Designing a minibinder against an Asgard HEPN domain protein

The chemical problem at this site is a surface that mixes charge with grease. On this HEPN domain-containing protein from the Asgard group, lysines and acidic residues lie among leucines and tyrosines, and a binder has to cover the nonpolar parts without stranding the charges. The structures and binding effects described here are model predictions, not experimental findings.

The target sequence is: MFDTEEYNRWMNEANNTFKSAIVDKENGFYNWCCFKCHQAAEFAIKALLYGLGSTPFGNSLTKMVNDLKNQKMNVSLILTSCKKLDLHYIPSRYPNAHPTGSPFEYHDEKIAGDALENAKKILDFVEENKK

The starting 94-residue binder, our first parent sequence, is: MRLIIEVEGEELSMDIENDDDLYEFVKEIVDKIKSSFEGGEKIEVDVDKLFNFAKENVEKYQNGEISDQEFGGKAIQFLSMVYTQVEEWLKANQ

The predicted pose of the binder on its target:
Amino acid sequence: MFDTEEYNRWMNEANNTFKSAIVDKENGFYNWCCFKCHQAAEFAIKALLYGLGSTPFGNSLTKMVNDLKNQKMNVSLILTSCKKLDLHYIPSRYPNAHPTGSPFEYHDEKIAGDALENAKKILDFVEENKK
Amino acid sequence: MRLIIEVEGEELSMDIENDDDLYEFVKEIVDKIKSSFEGGEKIEVDVDKLFNFAKENVEKYQNGEISDQEFGGKAIQFLSMVYTQVEEWLKANQ
């Protein structure tokens, strides 16, 4: 049975986070925009997984979307979006990706715009596949 | 020079002494990304374009023109370029 109450709780967070990411991009906070795009997508995928009665683990969009595939959902439409957004979450294994919390060195308006587009695709996918 | 990058949850590394080494490393990264997609061996990307981007930034880093932090950002940009080419190929071949 689909848990609509749990789904709505997480999806509300996803939508609010996505709106906040747009504001960050508009104000030149491109690193925060990208981070929030990852967070919004995470909340949306978790909303669908929790609605289906699954218990998602971690923060990897790619790994969580594979759990949706195991639930016989066609995730091919968002797989590249998940992989691209996961690049914005990778904390310490990459040389100098975010070594000191000085994130503005990597992010620009184009990167933030791409992140918003990818997050939007994921949010729309989740809304369309709500049971 | 030893290059290290995390791709698809796996750490890849190679000692780069010349352009052929770098080209091989770029292909290894591309192949790792392609294998993460169903039927990924059929996906075609412009490896020469990806190599030229990598070469330019490795040279700048070796010459001291960009910092460790900036070089890390170029690695992220490189990975994003590969995924974007994969996405474009998938759209064109659906």
């Amino acid at each position: 049975m689909f848990d609509t109450e749990e789904y709505n709780r997480w999806m509300n967070e996803a939508n609010n986070t996505f709106k906040s990411a747009i504001v960050d991009k508009e104000n030149g906070f491109y690193n925060w925009c990208c981070f929030k795009c990852h967070q919004a997508a995470e909340f949306a995928i978790k909303a669908l997984l929790y609605g289906l009665g699954s218990t998602p683990f971690g923060n990897s969009l790619t790994k969580m979307v594979n759990d949706l595939k195991n639930q016989k959902m066609n995730v091919s439409l968002i797989l590249t979006s998940c992989k691209k957004l996961d690049l914005h979450y990778i904390p310490s294994r990459y040389p100098n990706a975010h070594p000191t919390g000085s994130p503005f060195e990597y992010h620009d308006e184009k990167i933030a715009g791409d992140a918003l587009e990818n997050a939007k695709k994921i949010l729309d996918f989740v809304e369309e596949n709500k049971k | 020079m030893r290059l290290i990058i995390e791709v698809e949850g796996e750490e890849l590394s190679m000692d780069i002494e010349n352009d052929d080494d770098l080209y091989e490393f770029v292909k290894e990264i591309v192949d790792k990304i392609k294998s993460s997609f169903e039927g990924g061996e059929k996906i075609e990307v412009d490896v020469d374009k990806l190599f030229n981007f990598a070469k330019e930034n490795v040279e700048k880093y070796q010459n001291g023109e960009i910092s460790d932090q900036e070089f890390g950002g170029k690695a992220i940009q490189f990975l994003s370029m590969v995924y974007t080419q994969v996405e474009e190929w998938l759209k064109a071949n659906q």

The first candidate combines Glu6Arg and Ser36Leu. Binder Glu6, on the first strand, rests against target Arg93, and binder Ser36, on the first helix, hydrogen-bonds to target Lys83. With both substitutions, binding would probably be compromised. The binder shifts, its Arg6 lies against target Tyr94, and its Leu36 only grazes the lysine. Charge repulsion or the lost hydrogen bond could be responsible.

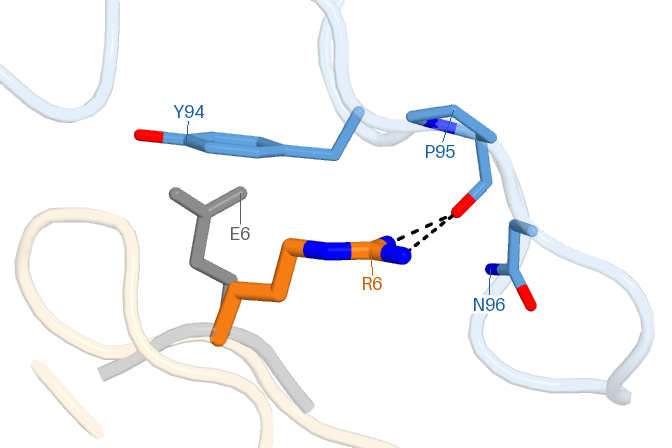
Glu6Arg near target Tyr94, Pro95 and Asn96, with the old binder laid onto the new pose, the old side chain gray, the new one orange and target residues blue. Each close-up shows one of several predicted models, with close polar atoms joined by dashes; the text follows the consensus of the predictions, so the two can differ.

Gln69Leu and Thr84Ile both fall on the binder's third helix. There Gln69 hydrogen-bonds to target Glu105 and touches Tyr106, while Thr84 hydrogen-bonds to target Lys84. In this variant, the predicted hold is much weaker. No reliable pose emerges, so I can only suspect the cost of putting hydrocarbon beside charged partners.

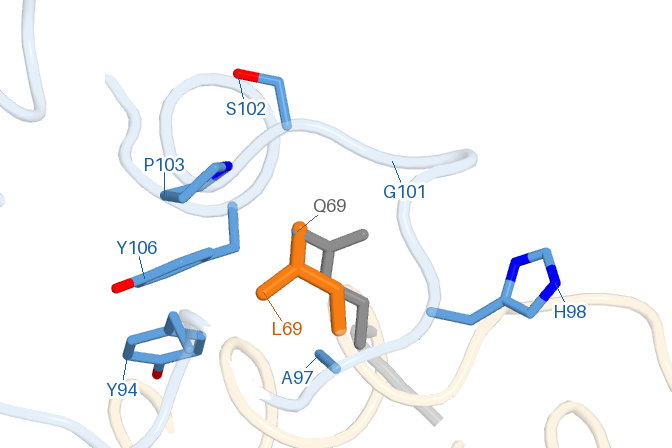
Gln69Leu with target Tyr94, His98, Pro103 and Tyr106.

Tyr83Phe removes the hydroxyl from a third-helix ring that lies against target Lys83 and Lys84. Relative to the parent sequence, predicted binding persists essentially unchanged. The phenylalanine keeps those contacts and reaches target Leu87, suggesting that the ring does the work. The parent keeps its tyrosine.

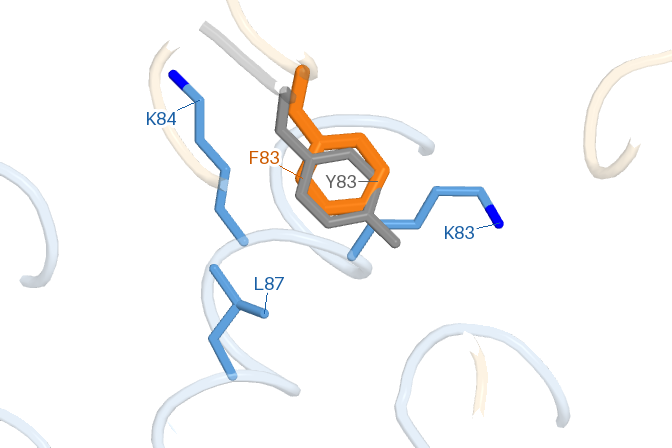
Tyr83Phe with target Lys83, Lys84 and Leu87.

Glu8Met replaces a binder loop residue that forms a salt bridge with target Lys83. In a word, the prediction is worse. The model cannot place this binder with confidence, but methionine has no charge to offer the lysine, which is the likely explanation.

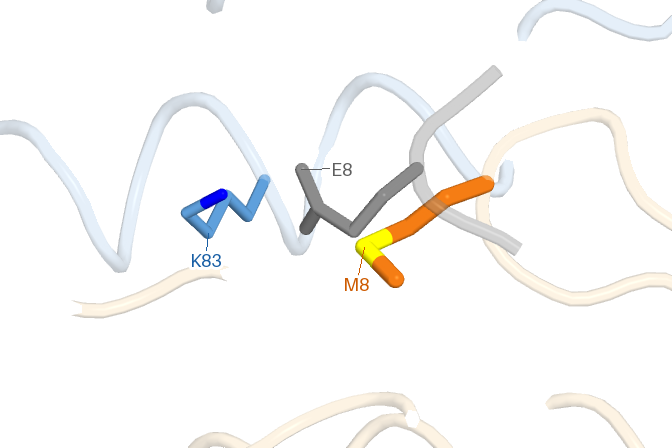
Glu8Met with target Lys83.

Glu8Arg reverses that same charge, and comes with Glu70Lys, at a third-helix residue that skims target Glu105 and Tyr106. When you put both into the binder, predicted affinity falls steeply. The pose is again uncertain. An arginine facing target Lys83 plausibly repels it, though the second substitution may contribute.

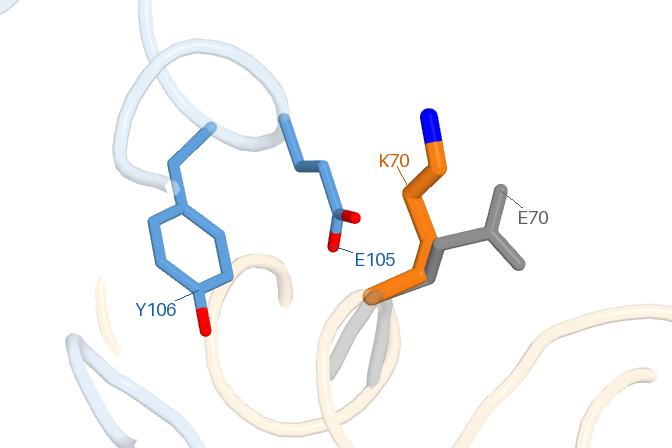
Glu70Lys near target Glu105 and Tyr106, with the variant laid onto the earlier design's pose.

Next come Glu28Gln, at a first-helix position with no lasting target contact, and Gln69Lys, at the glutamine that hydrogen-bonds to target Glu105. Judged against the parent, the predicted hold is firmer, and this becomes the new parent sequence. The binder shifts, with its Lys69 against target Glu105 and its Gln28 still unengaged. Both substitutions make the binder less negative, which may suit that glutamate, but no salt bridge appears there and neither can be credited alone.

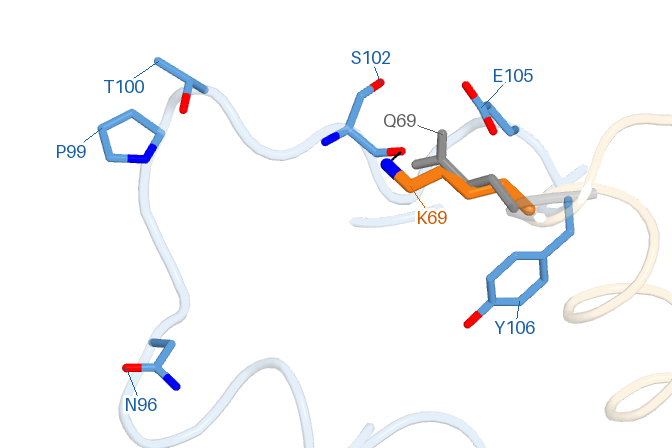
Gln69Lys with target Pro99, Thr100, Glu105 and Tyr106.

Another candidate carries Phe37Tyr, Gln77Glu and Thr84Asp. The binder's loop residue Phe37 covers target Leu79, Thr80 and Lys83; on its third helix, Gln77 touches target Ile111 and Thr84 hydrogen-bonds to target Lys84. With these substitutions, binding would probably improve, and all three enter the parent sequence. Binder Tyr37 still covers the leucine and lysine and now hydrogen-bonds to target Thr80, which binder Glu87 ceases to do. Binder Asp84 forms a salt bridge with target Lys84, despite the nearby target Asp114, while binder Glu77 has no steady partner. The new polar pairings are plausible sources of the gain, though neither is isolated.

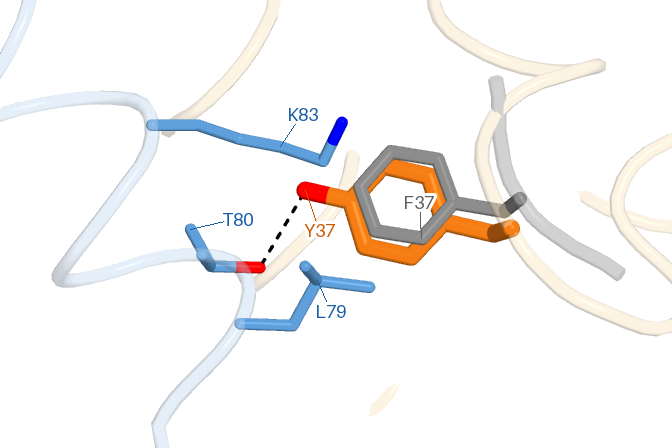
Phe37Tyr with target Leu79, Thr80 and Lys83.

Glu70His, Leu79Ile and Asp84Tyr all alter the binder's third helix, where Glu70 is now unengaged, Leu79 meets target Leu87 and Asp84 pairs with target Lys84. In this variant, the modelled hold is far weaker. The pose moves; binder His70 brushes target Tyr106 and binder Ile79 still meets the leucine, but binder Tyr84 finds no steady contact. The lost salt bridge is my main suspect.

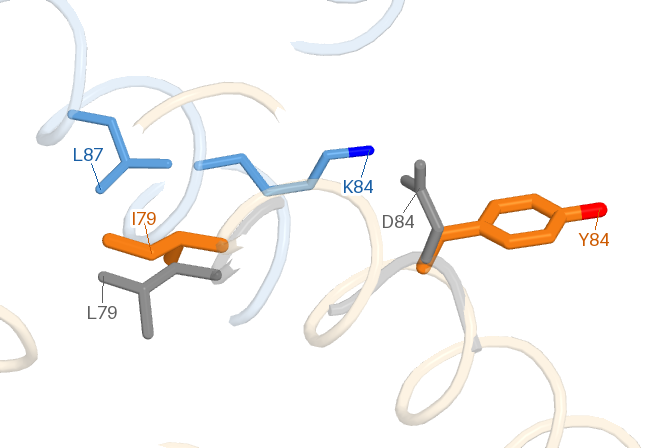
Leu79Ile and Asp84Tyr with target Lys84 and Leu87.

Glu6Arg returns alongside Tyr37Phe and Tyr83Asp. Binder Glu6 now only grazes target Ile90, Tyr37 hydrogen-bonds to target Thr80, and Tyr83 spans target Lys83, Lys84 and Leu87. Relative to the parent, predicted binding deteriorates sharply, leaving no trustworthy pose. Aspartate might seem suited to lysines, but it probably cannot replace a ring lying over their aliphatic stems and the leucine. The other substitutions may share the blame.

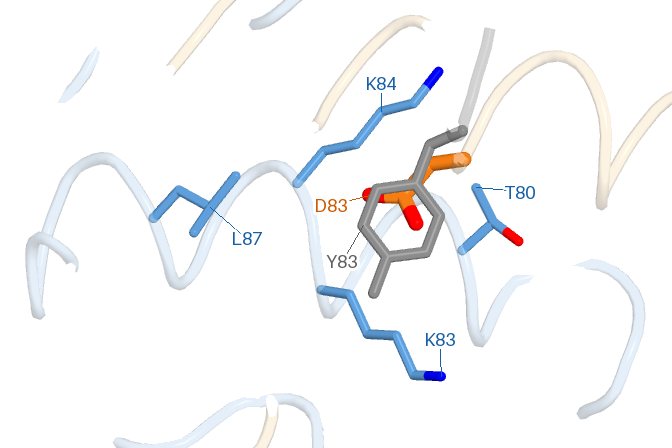
Tyr83Asp with target Thr80, Lys83, Lys84 and Leu87.

Glu70Ala trims a binder side chain that has no lasting target contact. I would sum up the prediction as neutral. The alanine just brushes target Glu105, so the position seems peripheral. The parent is retained.

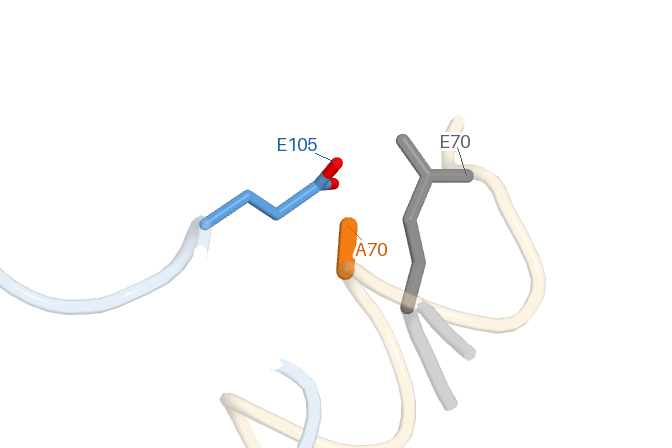
Glu70Ala with target Glu105.

Lys69Tyr changes the binder's neighboring residue, which in this parent also lacks a steady partner. When you put it in, predicted affinity holds about level. The pose shifts, and the ring lies against target Gly101, Pro103 and Tyr106, with a backbone hydrogen bond to the last. The contacts do not explain the absence of a gain, and the lysine stays.

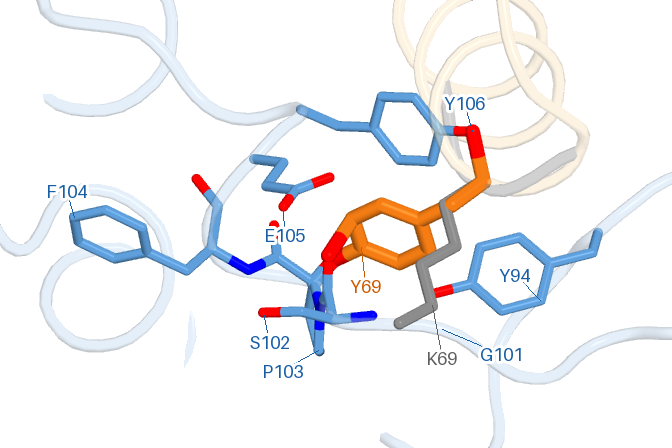
Lys69Tyr with target Gly101, Pro103 and Tyr106, the old binder laid onto the new pose.

Glu8Asp shortens the binder's acid at target Lys83, while Tyr37Trp enlarges its ring over target Leu79, Thr80 and Lys83. Judged against the parent, the predicted hold is looser. In a shifted pose, binder Asp8 keeps the salt bridge but no longer lies along the lysine. The tryptophan covers the same patch and hydrogen-bonds to the backbone of target Ser76 instead of to Thr80. Either substitution could be spoiling the fit.

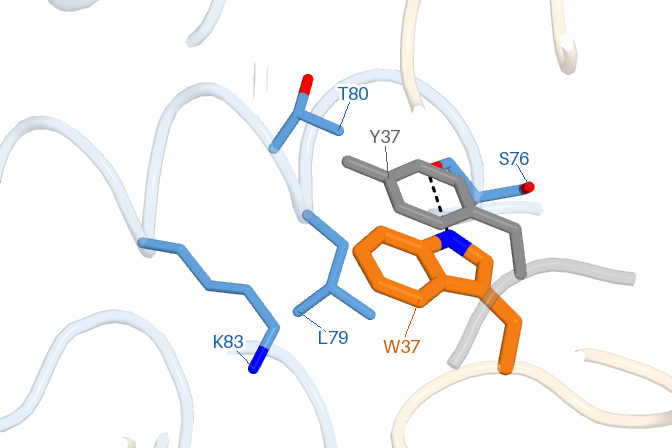
Tyr37Trp with target Ser76, Leu79, Thr80 and Lys83.

Tyr37Ala removes that ring, along with the hydroxyl that meets target Thr80. If it were made, binding would probably be severely compromised. The alanine makes no steady contact, the binder moves, and its Tyr83 loses target Leu87. Since this substitution comes alone, I infer that Tyr37 helps seat the wider interface.

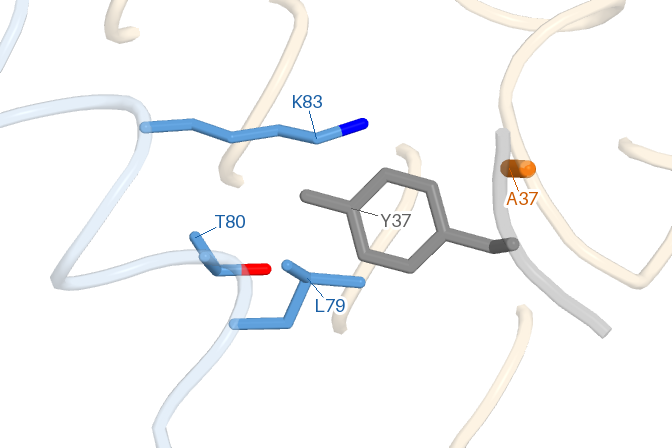
Tyr37Ala with target Leu79, Thr80 and Lys83.

Glu8Met now joins Glu77Asp and Glu87Gln. Binder Glu8 pairs with target Lys83, Glu77 is unengaged, and Glu87, on the third helix, touches target Thr80 and pairs with target Lys121. In this variant, the computed hold is much weaker. The pose shifts, with binder Met8 and Asp77 only skimming target Lys83 and Ile111, respectively. Binder Gln87 keeps the threonine contact, but both salt bridges are gone, which probably explains the drop.

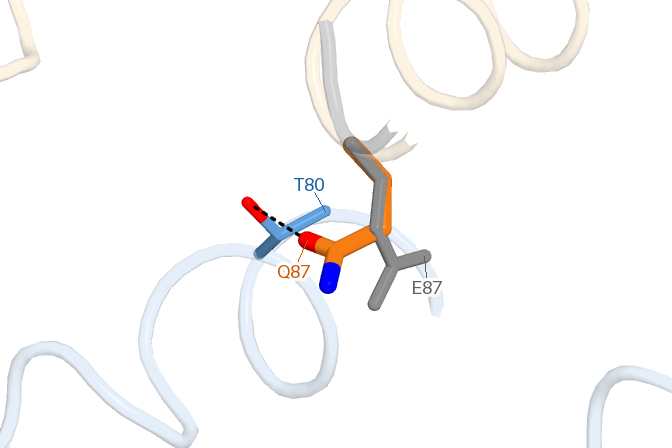
Glu87Gln with target Thr80, the old binder laid onto the new pose.

Tyr37Leu, Glu70Arg and Asp84Gln replace the binder's ring at target Thr80, its idle glutamate and its partner for target Lys84. Relative to the parent, predicted binding deteriorates greatly. Binder Leu37 reaches only target Leu79, and Gln84 offers the lysine a hydrogen bond in place of a salt bridge. Binder Arg70 hydrogen-bonds to the backbone of target Glu105 and binder Glu87 picks up target Lys84, but these apparently cannot compensate.

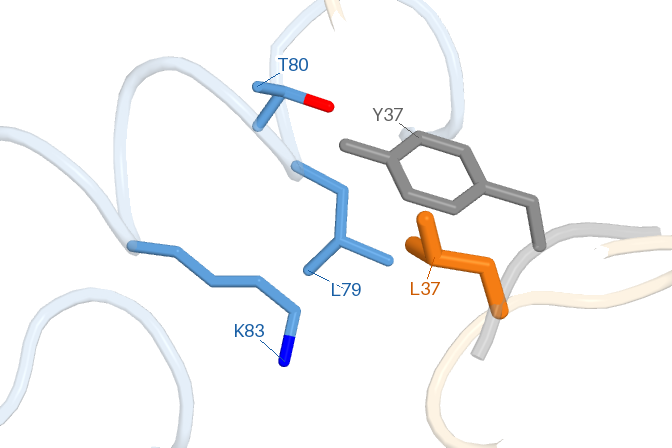
Tyr37Leu with target Leu79, Thr80 and Lys83.

Ile76Val shortens a third-helix side chain that touches target Leu87 and Tyr106. In a word, the prediction is neutral. The pose adjusts and the valine keeps only the tyrosine contact, so a little lost bulk seems tolerable here. The parent keeps isoleucine.

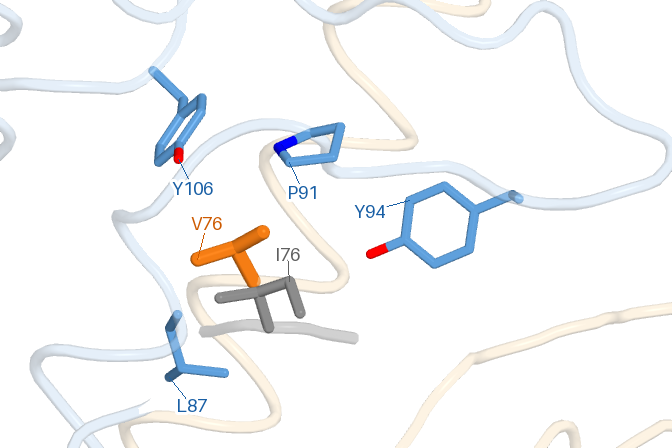
Ile76Val with target Leu87, Pro91, Tyr94 and Tyr106.

Ile76Val is then paired with Leu79Phe, at another binder residue resting on target Leu87. When you put both in, predicted affinity falls a long way. The binder shifts, its Phe79 still on that leucine and its Val76 scarcely reaching it. Because the valine alone is tolerated, the phenylalanine is implicated, at least in this combination, perhaps because its ring is too bulky.

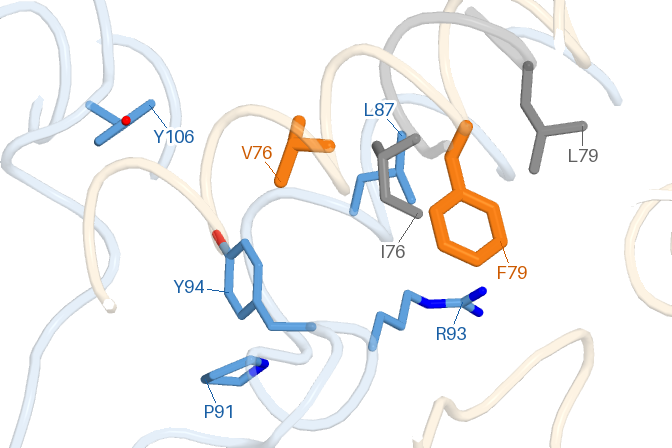
Ile76Val and Leu79Phe with target Leu87, Pro91, Tyr94 and Tyr106.

Tyr37Gln puts a flexible amide in place of the binder's ring over target Leu79, Thr80 and Lys83. Judged against the parent, the predicted hold is far looser. The glutamine only grazes the lysine, the pose moves, and binder Ile76 loses target Tyr106. Hydrogen-bonding capacity seems insufficient here without a broad aromatic face.

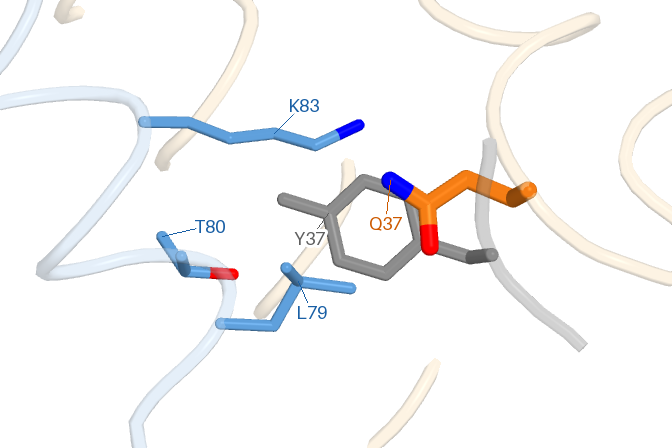
Tyr37Gln with target Leu79, Thr80 and Lys83.

Ser80Leu enlarges a small third-helix residue that hardly reaches target Lys84 and Leu87. If it were made, binding would probably improve, and it is carried forward. The pose adjusts and the leucine nestles against target Lys84, Leu87 and Ile111, likely filling a nonpolar space that serine leaves open.

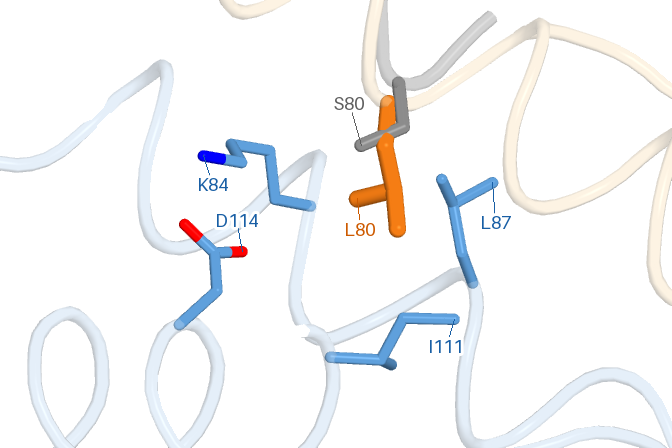
Ser80Leu with target Lys84, Leu87, Ile111 and Asp114.

That candidate is the best overall, carrying Glu28Gln, Phe37Tyr, Gln69Lys, Gln77Glu, Ser80Leu and Thr84Asp. It has a confidently modelled interface and is predicted to bind far better than the starting design.

Its sequence is: MRLIIEVEGEELSMDIENDDDLYEFVKQIVDKIKSSYEGGEKIEVDVDKLFNFAKENVEKYQNGEISDKEFGGKAIEFLLMVYDQVEEWLKANQ

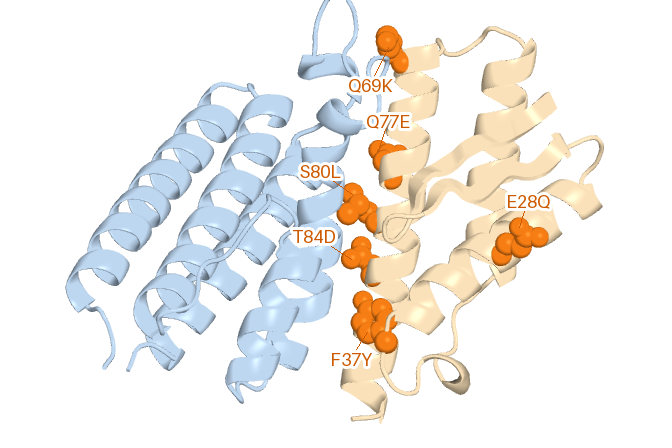
The final complex, with the target pale blue, the binder pale orange and side chains that differ from the start as orange spheres.

For this target, the predictions favor a nonpolar center bordered by acids. Around target Leu87, they favor leucines at binder positions 79 and 80 and an aromatic ring at 83, where phenylalanine does about as well as tyrosine. Binder position 37 is best served by tyrosine, covering target Leu79 and Lys83 while hydrogen-bonding to Thr80. Binder Glu8, Asp84 and Glu87 answer target Lys83, Lys84 and Lys121, respectively. In the final model, binder Glu6 and Glu38 also pair with target Arg93 and Lys69, and binder Ser36 hydrogen-bonds to target Lys83, though none is tested alone.

Binder positions 69, 70 and 76 allow some latitude. The predictions argue against neutralizing or reversing the lysine-facing acids, giving up the rings at binder positions 37 and 83, or crowding binder position 79 with phenylalanine.